# A minibinder interface on the chemotaxis protein CheW

Target, CheW from Myxococcota: MTGKVQKRATLVPSAPPKGRALKPSRANEISEFLAFGLGGEAFALPLNTVREILKVQPITEVPRARPYVLGILSVRGRITTVIDLRRRLRMADATSTKQSRILLVSSGDEIIGMLVDEVYQVYRLHEDEMEMAAVVAGDLSEYVFGIGRPGGGADGERETDDILILLDPEPLLKR

Starting design, an 80-residue minibinder: GLSEEDFKEVIRRLFKSAKKFDNVDQFVRIWFRELPGGISVDDIKLLAKVAKRFAEAGGENKPVAELLLKLANEYLAELQ

Predicted complex (target, then binder):
């Protein structure tokens, strides 16, 4: 893997590189993501972690809970916590609208509701349409595992400059 | 930390909120889990003390107060 690609703008941290691999002309794995909006930016979660998409409904507040905890709700007998994902990611506050949704997201045995600004669509991203977390710096790196660039793979030129910020549900669900 | 009166108010709000749920036990357990991290051991001891007083007073909220006391005591036992 040592071909012509020797110069890097960003140092790769840890393991010593072994040779090089040619980038497959077509990624052998496709990952599915549910895209949604927060503060005018597009984020996404692995589709298999999203159990349901709910309209906003009344939420029972918990006094003195953490700032990102909106409260507790019940859906068909399942009682769960709902967080404000903007606050969880330390983004600016906003008032929910009729486009707002609550995503029921799972990781392991945990299920938590996450309030988002709106839900977009499912994206199917090839491996070469994703760049891993090395391109994300700062406090968000804890929650982000990569960037998705739909249409940026080997099959042609991109039709858009859209970028998806790919979130890891596990740290989002931690207290 | 929080005062005894603060905890009385918090627990009274819990009693009111619990009436909204069919599975009161599960609601109280999730509610207790969402109390802020960083509440001191002394705060949890005071919460337990206030919950015990509500349970001893009896009435319709006794089962909720007893569960809250149980959860607080379990939490304190895990710290030892």
């Amino acid at each position: 893997m040592t071909g012509k690609v020797q110069k890097r703008a960003t140092l790769v941290p840890s393991a010593p590189p072994k040779g090089r691999a040619l980038k497959p002309s077509r990624a052998n794995e496709i990952s599915e993501f549910l895209a949604f909006g927060l503060g005018g930016e597009a984020f996404a979660l692995p589709l298999n972690t999203v159990r349901e998409i709910l309209k906003v409904q009344p939420i029972t507040e918990v006094p003195r809970a953490r700032p990102y905890v909106l409260g507790i709700l019940s859906v068909r007998g399942r009682i769960t916590t709902v967080i404000d994902l903007r606050r969880r990611l330390r983004m600016a506050d906003a008032t929910s609208t009729k486009q707002s949704r609550i995503l029921l997201v799972s990781s392991g045995d945990e299920i938590i509701g996450m309030l988002v600004d709106e839900v977009y669509q499912v994206y199917r991203l090839h491996e070469d349409e994703m760049e891993m977390a090395a391109v994300v710096a700062g406090d968000l790196s804890e929650y982000v595992f990569g960037i998705g660039r739909p249409g940026g793979g080997a099959d042609g030129e991109r039709e858009t400059d859209d970028i998806l910020i790919l979130l890891d549900p596990e740290p989002l669900l931690k207290r | 930390g929080l005062s005894e009166e603060d905890f009385k108010e918090v627990i009274r709000r819990l009693f009111k909120s619990a009436k909204k749920f069919d599975n009161v036990d599960q609601f109280v357990r999730i509610w207790f889990r969402e109390l802020p991290g960083g509440i001191s051991v002394d705060d949890i001891k005071l919460l337990a003390k206030v919950a015990k007083r509500f349970a001893e007073a009896g009435g319709e909220n006794k089962p909720v107060a007893e569960l809250l006391l149980k959860l607080a005591n379990e939490y304190l036992a895990e710290l030892q």

The site on CheW combines strand and loop. The strands supply Ile72, Leu73, Ser74, Ile79 and Thr81, while the loop running from Thr60 to Arg66 includes Val62, Pro63 and Arg64. Val69 and Arg175 also border the site. The binder meets this surface mainly with helix 2 and the loops on either side of it.

All structures and binding outcomes here are computational predictions, untested by experiment. Each variant is built on and compared with the template, meaning the best design up to that point.

## The aromatic residues facing Ile72

The first variant carries F21H. The binder's Phe21, in the loop before helix 2, rests against the target's Thr60, Ile72, Leu73, Ser74 and Ile79. Predicted recognition of the target is far poorer than in the template. His21 keeps no stable contact, which suggests that a smaller, polar ring cannot replace phenylalanine on this largely nonpolar patch.

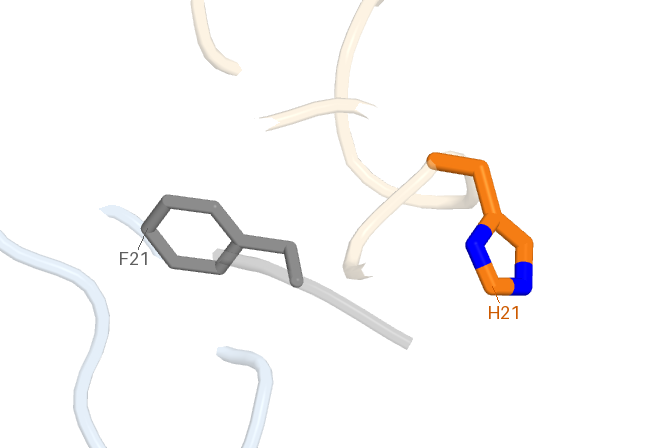
F21H with the old binder laid onto the new pose and no target residue near enough to draw; close-ups show old side chains in gray, new ones in orange and target residues in blue. Only one of the repeated predictions is pictured each time, with dashes for its possible hydrogen bonds; the discussion ignores those that don't recur across predictions.

The next variant combines R13F and F27A. Arg13 in helix 1 lies against the target's Pro63, and Phe27 in helix 2 covers its Thr60 and Ile72. The predicted effect on binding is a large reduction. Phe13 spreads across target residues Thr60 to Pro63 and new hydrogen bonds appear elsewhere, but Ala27 only grazes Ile79. Loss of the Phe27 ring plausibly outweighs these gains, although the mutations are not separated.

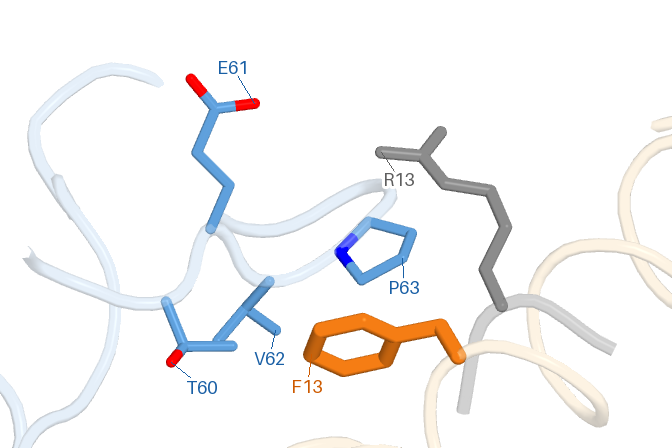
R13F beside the target's Thr60, Glu61, Val62 and Pro63.

## Position 33 and the target's Arg175

S17A and R33E are made together. Ser17 in helix 1 brushes the target's Thr60 and Glu61, while Arg33 in helix 2 lies against its Arg175, placing two positive charges close together. The change is predicted to hurt binding severely. Glu33 forms a salt bridge with Arg175, and Ala17 still brushes Thr60. These contacts do not explain the loss, and either mutation could be responsible.

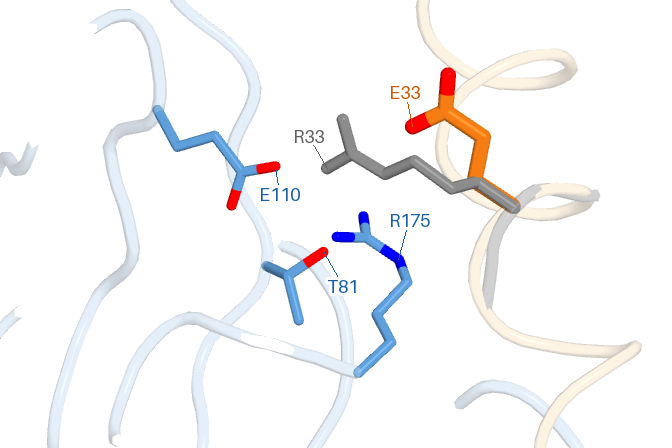
R33E with the target's Thr81, Glu110 and Arg175.

R33W alone replaces that same arginine with a bulky aromatic residue. Predicted affinity falls sharply. Trp33 finds no lasting contact, the binder's Glu34 loses its salt bridge to the target's Arg175, and Arg13 leaves the target's Pro63. Arg33 may therefore help to seat the binder despite the nearby like charge.

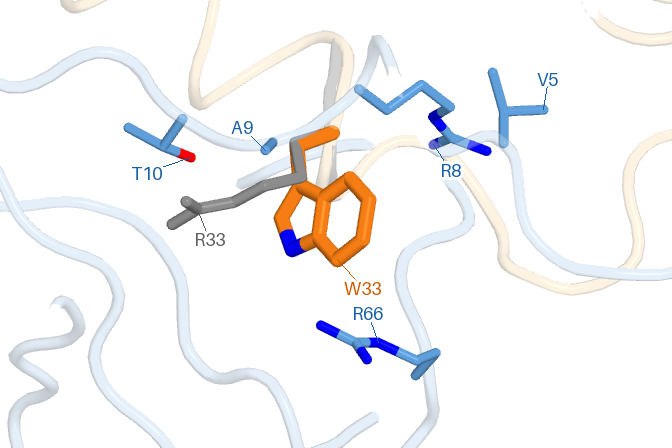
R33W with the old binder laid onto the new pose, showing the target's Val5, Arg8, Ala9, Thr10 and Arg66.

F27H and R33T alter both the ring over the target's Thr60 and Ile72 and the arginine beside its Arg175. In this variant, modelled recognition of the target is much poorer than in the template. The binder cannot be placed reliably, so no new contacts can be assigned. A polar ring may suit Ile72 badly, but its effect cannot be distinguished from that of removing Arg33.

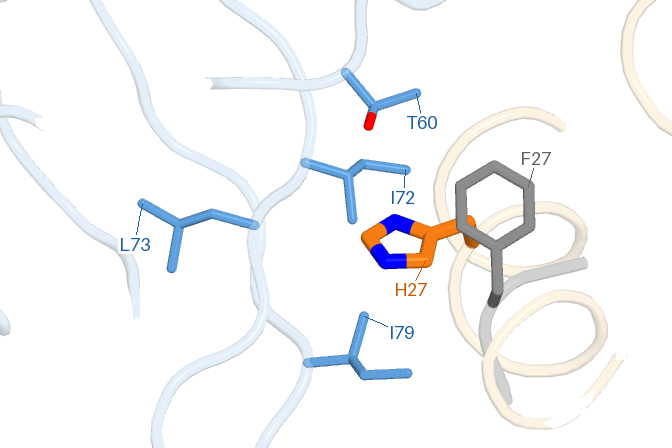
F27H with the variant laid onto the earlier design's pose, near the target's Thr60, Ile72, Leu73 and Ile79.

R33D puts a short acidic side chain where Arg33 meets the target's Arg175. Its computed effect on binding is a steep reduction. Asp33 scarcely reaches Arg175, and the binder's Arg13 again leaves the target's Pro63. Charge complementarity is evidently a poor guide here, and the contacts leave open why arginine fares better.

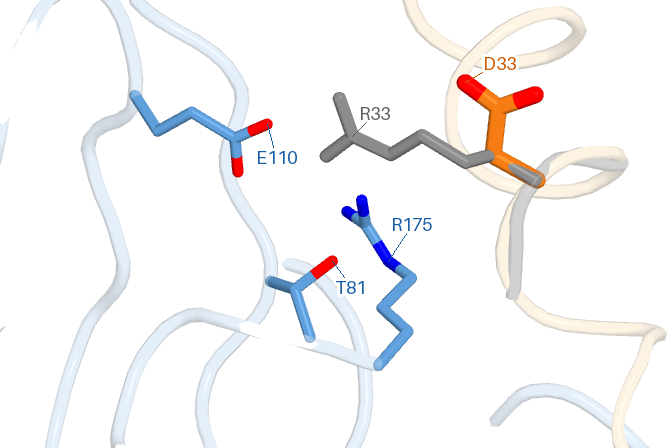
R33D with the target's Thr81, Glu110 and Arg175.

## The middle of helix 2 and its neighbours

I30V removes one carbon from Ile30, which sits in helix 2 against the target's Ile72 and Ile79. The change is predicted to help binding, and the variant becomes the template. Val30 retains both contacts, and the binder's Trp31 now reaches Ile72 as well. The shorter side chain probably lets the helix settle more closely while keeping the contact hydrophobic.

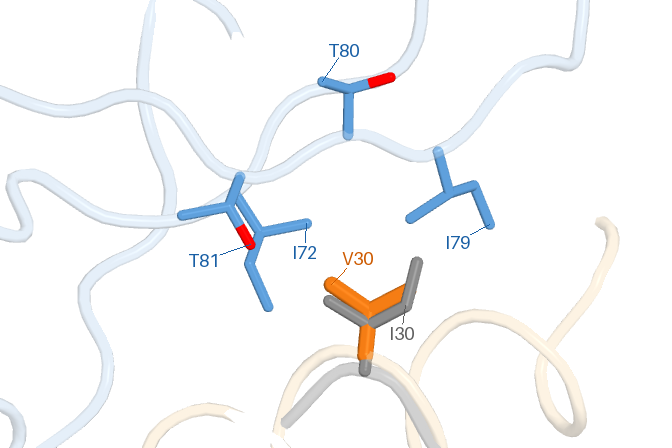
I30V against the target's Ile72, Ile79, Thr80 and Thr81.

R13Q is paired with N23D. Arg13 contacts the target's Pro63, and Asn23, in the loop before helix 2, skims its Ile79. Predicted affinity improves, and both mutations are carried forward. Gln13 touches Pro63 only lightly, and Asp23 remains marginal to Ile79, so the contacts offer no explanation. The pair makes the binder more negative, which might suit an arginine-rich site, but neither mutation can be credited individually.

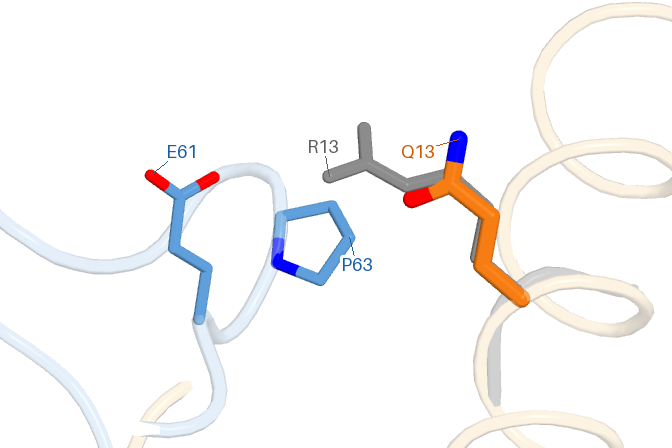
R13Q near the target's Glu61 and Pro63.

W31F shrinks the aromatic residue of helix 2 that covers the target's Val62, Pro63 and Ile72. Predicted recognition is about equal to that of the template, which is retained. Phe31 holds Val62 and Pro63 but not Ile72, and the binder's Leu35 loses contact with the target's Arg64. A single ring appears sufficient for this nonpolar surface.

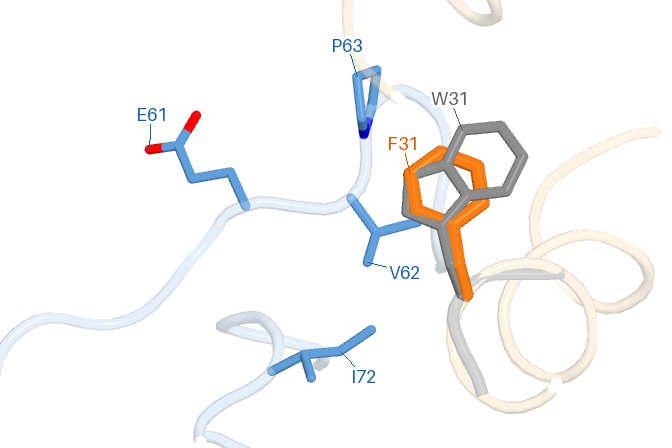
W31F with the target's Glu61, Val62, Pro63 and Ile72.

F21A and L35I affect opposite ends of helix 2. Phe21 contacts the target's Thr60, Ile72, Ser74 and Ile79, and Leu35 leans on its Arg64. Judged against the template, the expected effect on binding is a reduction. The pose shifts: Ala21 has no stable partner, Ile35 only skims Pro63, Arg64 and Arg66, and the binder's N-terminal region gains contacts with Pro63 and Arg64. The result is consistent with Phe21 acting as an anchor, though L35I may contribute.

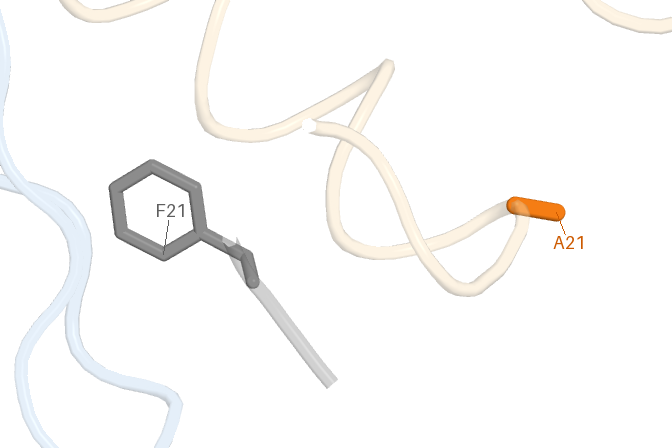
F21A with the old binder laid onto the new pose and no target residue close enough to be drawn.

## The end of helix 2 and the target's loops

R33M and E34F replace adjacent charged residues with hydrophobic ones. Arg33 lies beside the target's Arg175, while Glu34 forms a salt bridge with that arginine, hydrogen-bonds to Thr81 and touches Val69. The change is predicted to hurt binding greatly, and no dependable binding mode emerges. Phenylalanine cannot reproduce the polar bonds of Glu34, but the loss of Arg33 could also account for the result.

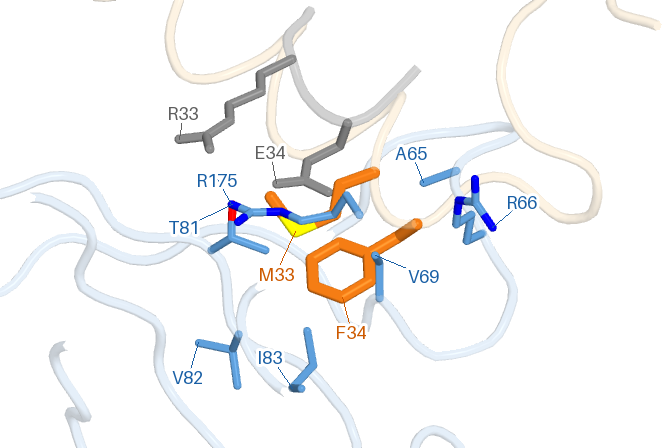
E34F and R33M with the variant laid onto the earlier design's pose, near target residues including Arg66, Val69, Thr81 and Arg175.

K20V accompanies L35E in the next variant. Lys20 in helix 1 makes glancing contact with the target's Thr60, and Leu35 rests on its Arg64. Computed affinity is greatly reduced, and the binder's position is too uncertain to interpret. Glutamate might disturb the nonpolar packing at position 35, or valine might weaken helix 1. An acid placed near Arg64 is thus no guarantee of a gain.

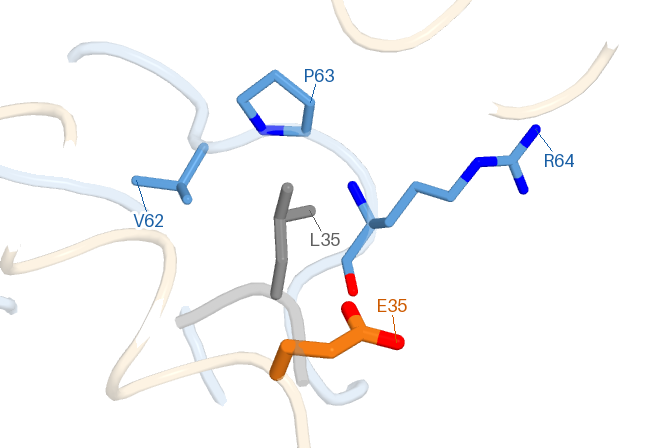
L35E with the target's Val62, Pro63 and Arg64.

E34V alone changes the glutamate that bonds to the target's Thr81 and Arg175. Modelled recognition is poorer than in the template. Val34 contacts the target's Val62, Val69 and Thr81 but can form neither polar bond, and the binder's Trp31 loses Pro63. Added hydrophobic contact and a new hydrogen bond from the Arg33 backbone to Arg175 apparently do not make up for the missing carboxylate.

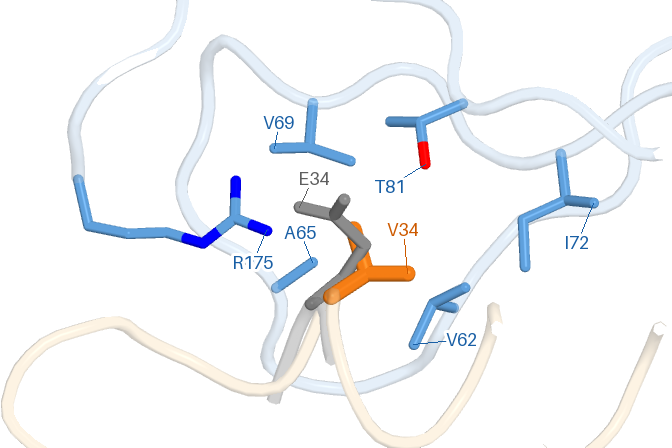
E34V among the target's Val62, Ala65, Val69, Ile72, Thr81 and Arg175.

F7L is combined with W31F. Phe7 in helix 1 has no persistent contact with the target, whereas Trp31 covers Val62, Pro63 and Ile72. The predicted effect on binding is an improvement, and this variant becomes the template. Leu7 also stays off the target, Phe31 keeps the tryptophan's partners, and the binder's Asp6 gains a salt bridge to the target's Arg64. Meanwhile the binder's Leu35 and Gly37 lose their respective contacts with Arg64 and Arg66. Because W31F alone was neutral, the gain seems to require F7L, on its own or jointly, perhaps through repacking within the binder.

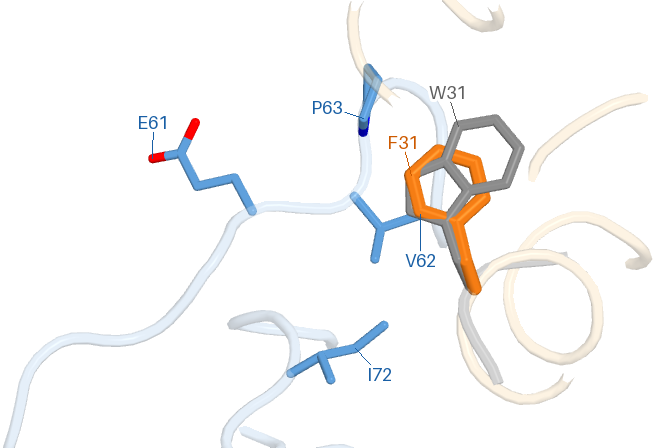
W31F, made together with F7L, beside the target's Glu61, Val62, Pro63 and Ile72.

G37E adds a side chain in the loop after helix 2, where Gly37 just touches the target's Arg66. The change is predicted to hurt binding badly, so it is not kept. Glu37 forms a salt bridge with Arg66 and contacts Arg175, which does not explain the decline. The loop may need a backbone conformation that glycine adopts more readily.

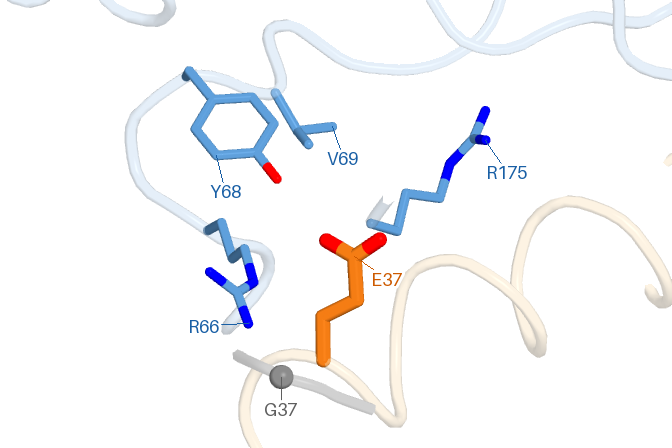
G37E near the target's Arg66, Tyr68, Val69 and Arg175.

## The interface as a whole

The best design carries F7L, R13Q, N23D, I30V and W31F. It is predicted to bind far better than the starting design, with a confidently modelled interface.

Final design: GLSEEDLKEVIRQLFKSAKKFDDVDQFVRVFFRELPGGISVDDIKLLAKVAKRFAEAGGENKPVAELLLKLANEYLAELQ

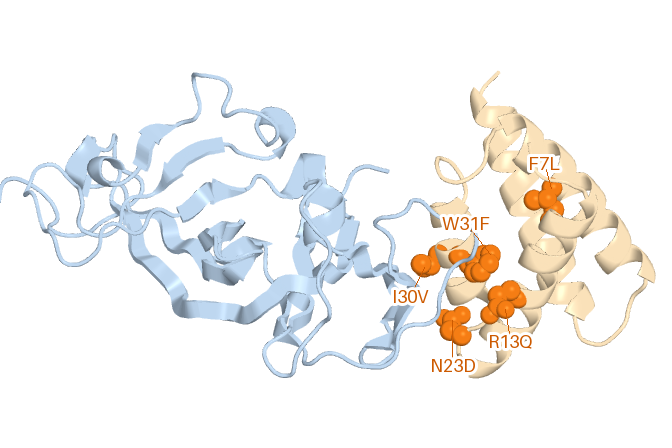
The final complex, with the target in pale blue, the binder in pale orange and side chains that differ from the start as orange spheres.

The predictions favor a hydrophobic centre over the target's Ile72 and Ile79, formed by phenylalanine at binder positions 21 and 27 and a compact valine at 30. Position 31 suits an aromatic ring over the target's Val62 and Pro63, with phenylalanine serving in combination with Leu7. At the edges, they favor the binder's Glu34 bonded to the target's Thr81 and Arg175, with Arg33 and Gly37 retained. The pair Gln13 and Asp23 is also favored, and the best design places Asp6 opposite the target's Arg64.

The same predictions argue against small or polar replacements for Phe21 and probably Phe27, against hydrophobic residues at position 34, and against the substitutions tried for Arg33. Acids added opposite the target's arginines warrant particular caution: the variants with acids at binder positions 33, 35 and 37 all have much weaker predicted binding, even where a salt bridge forms.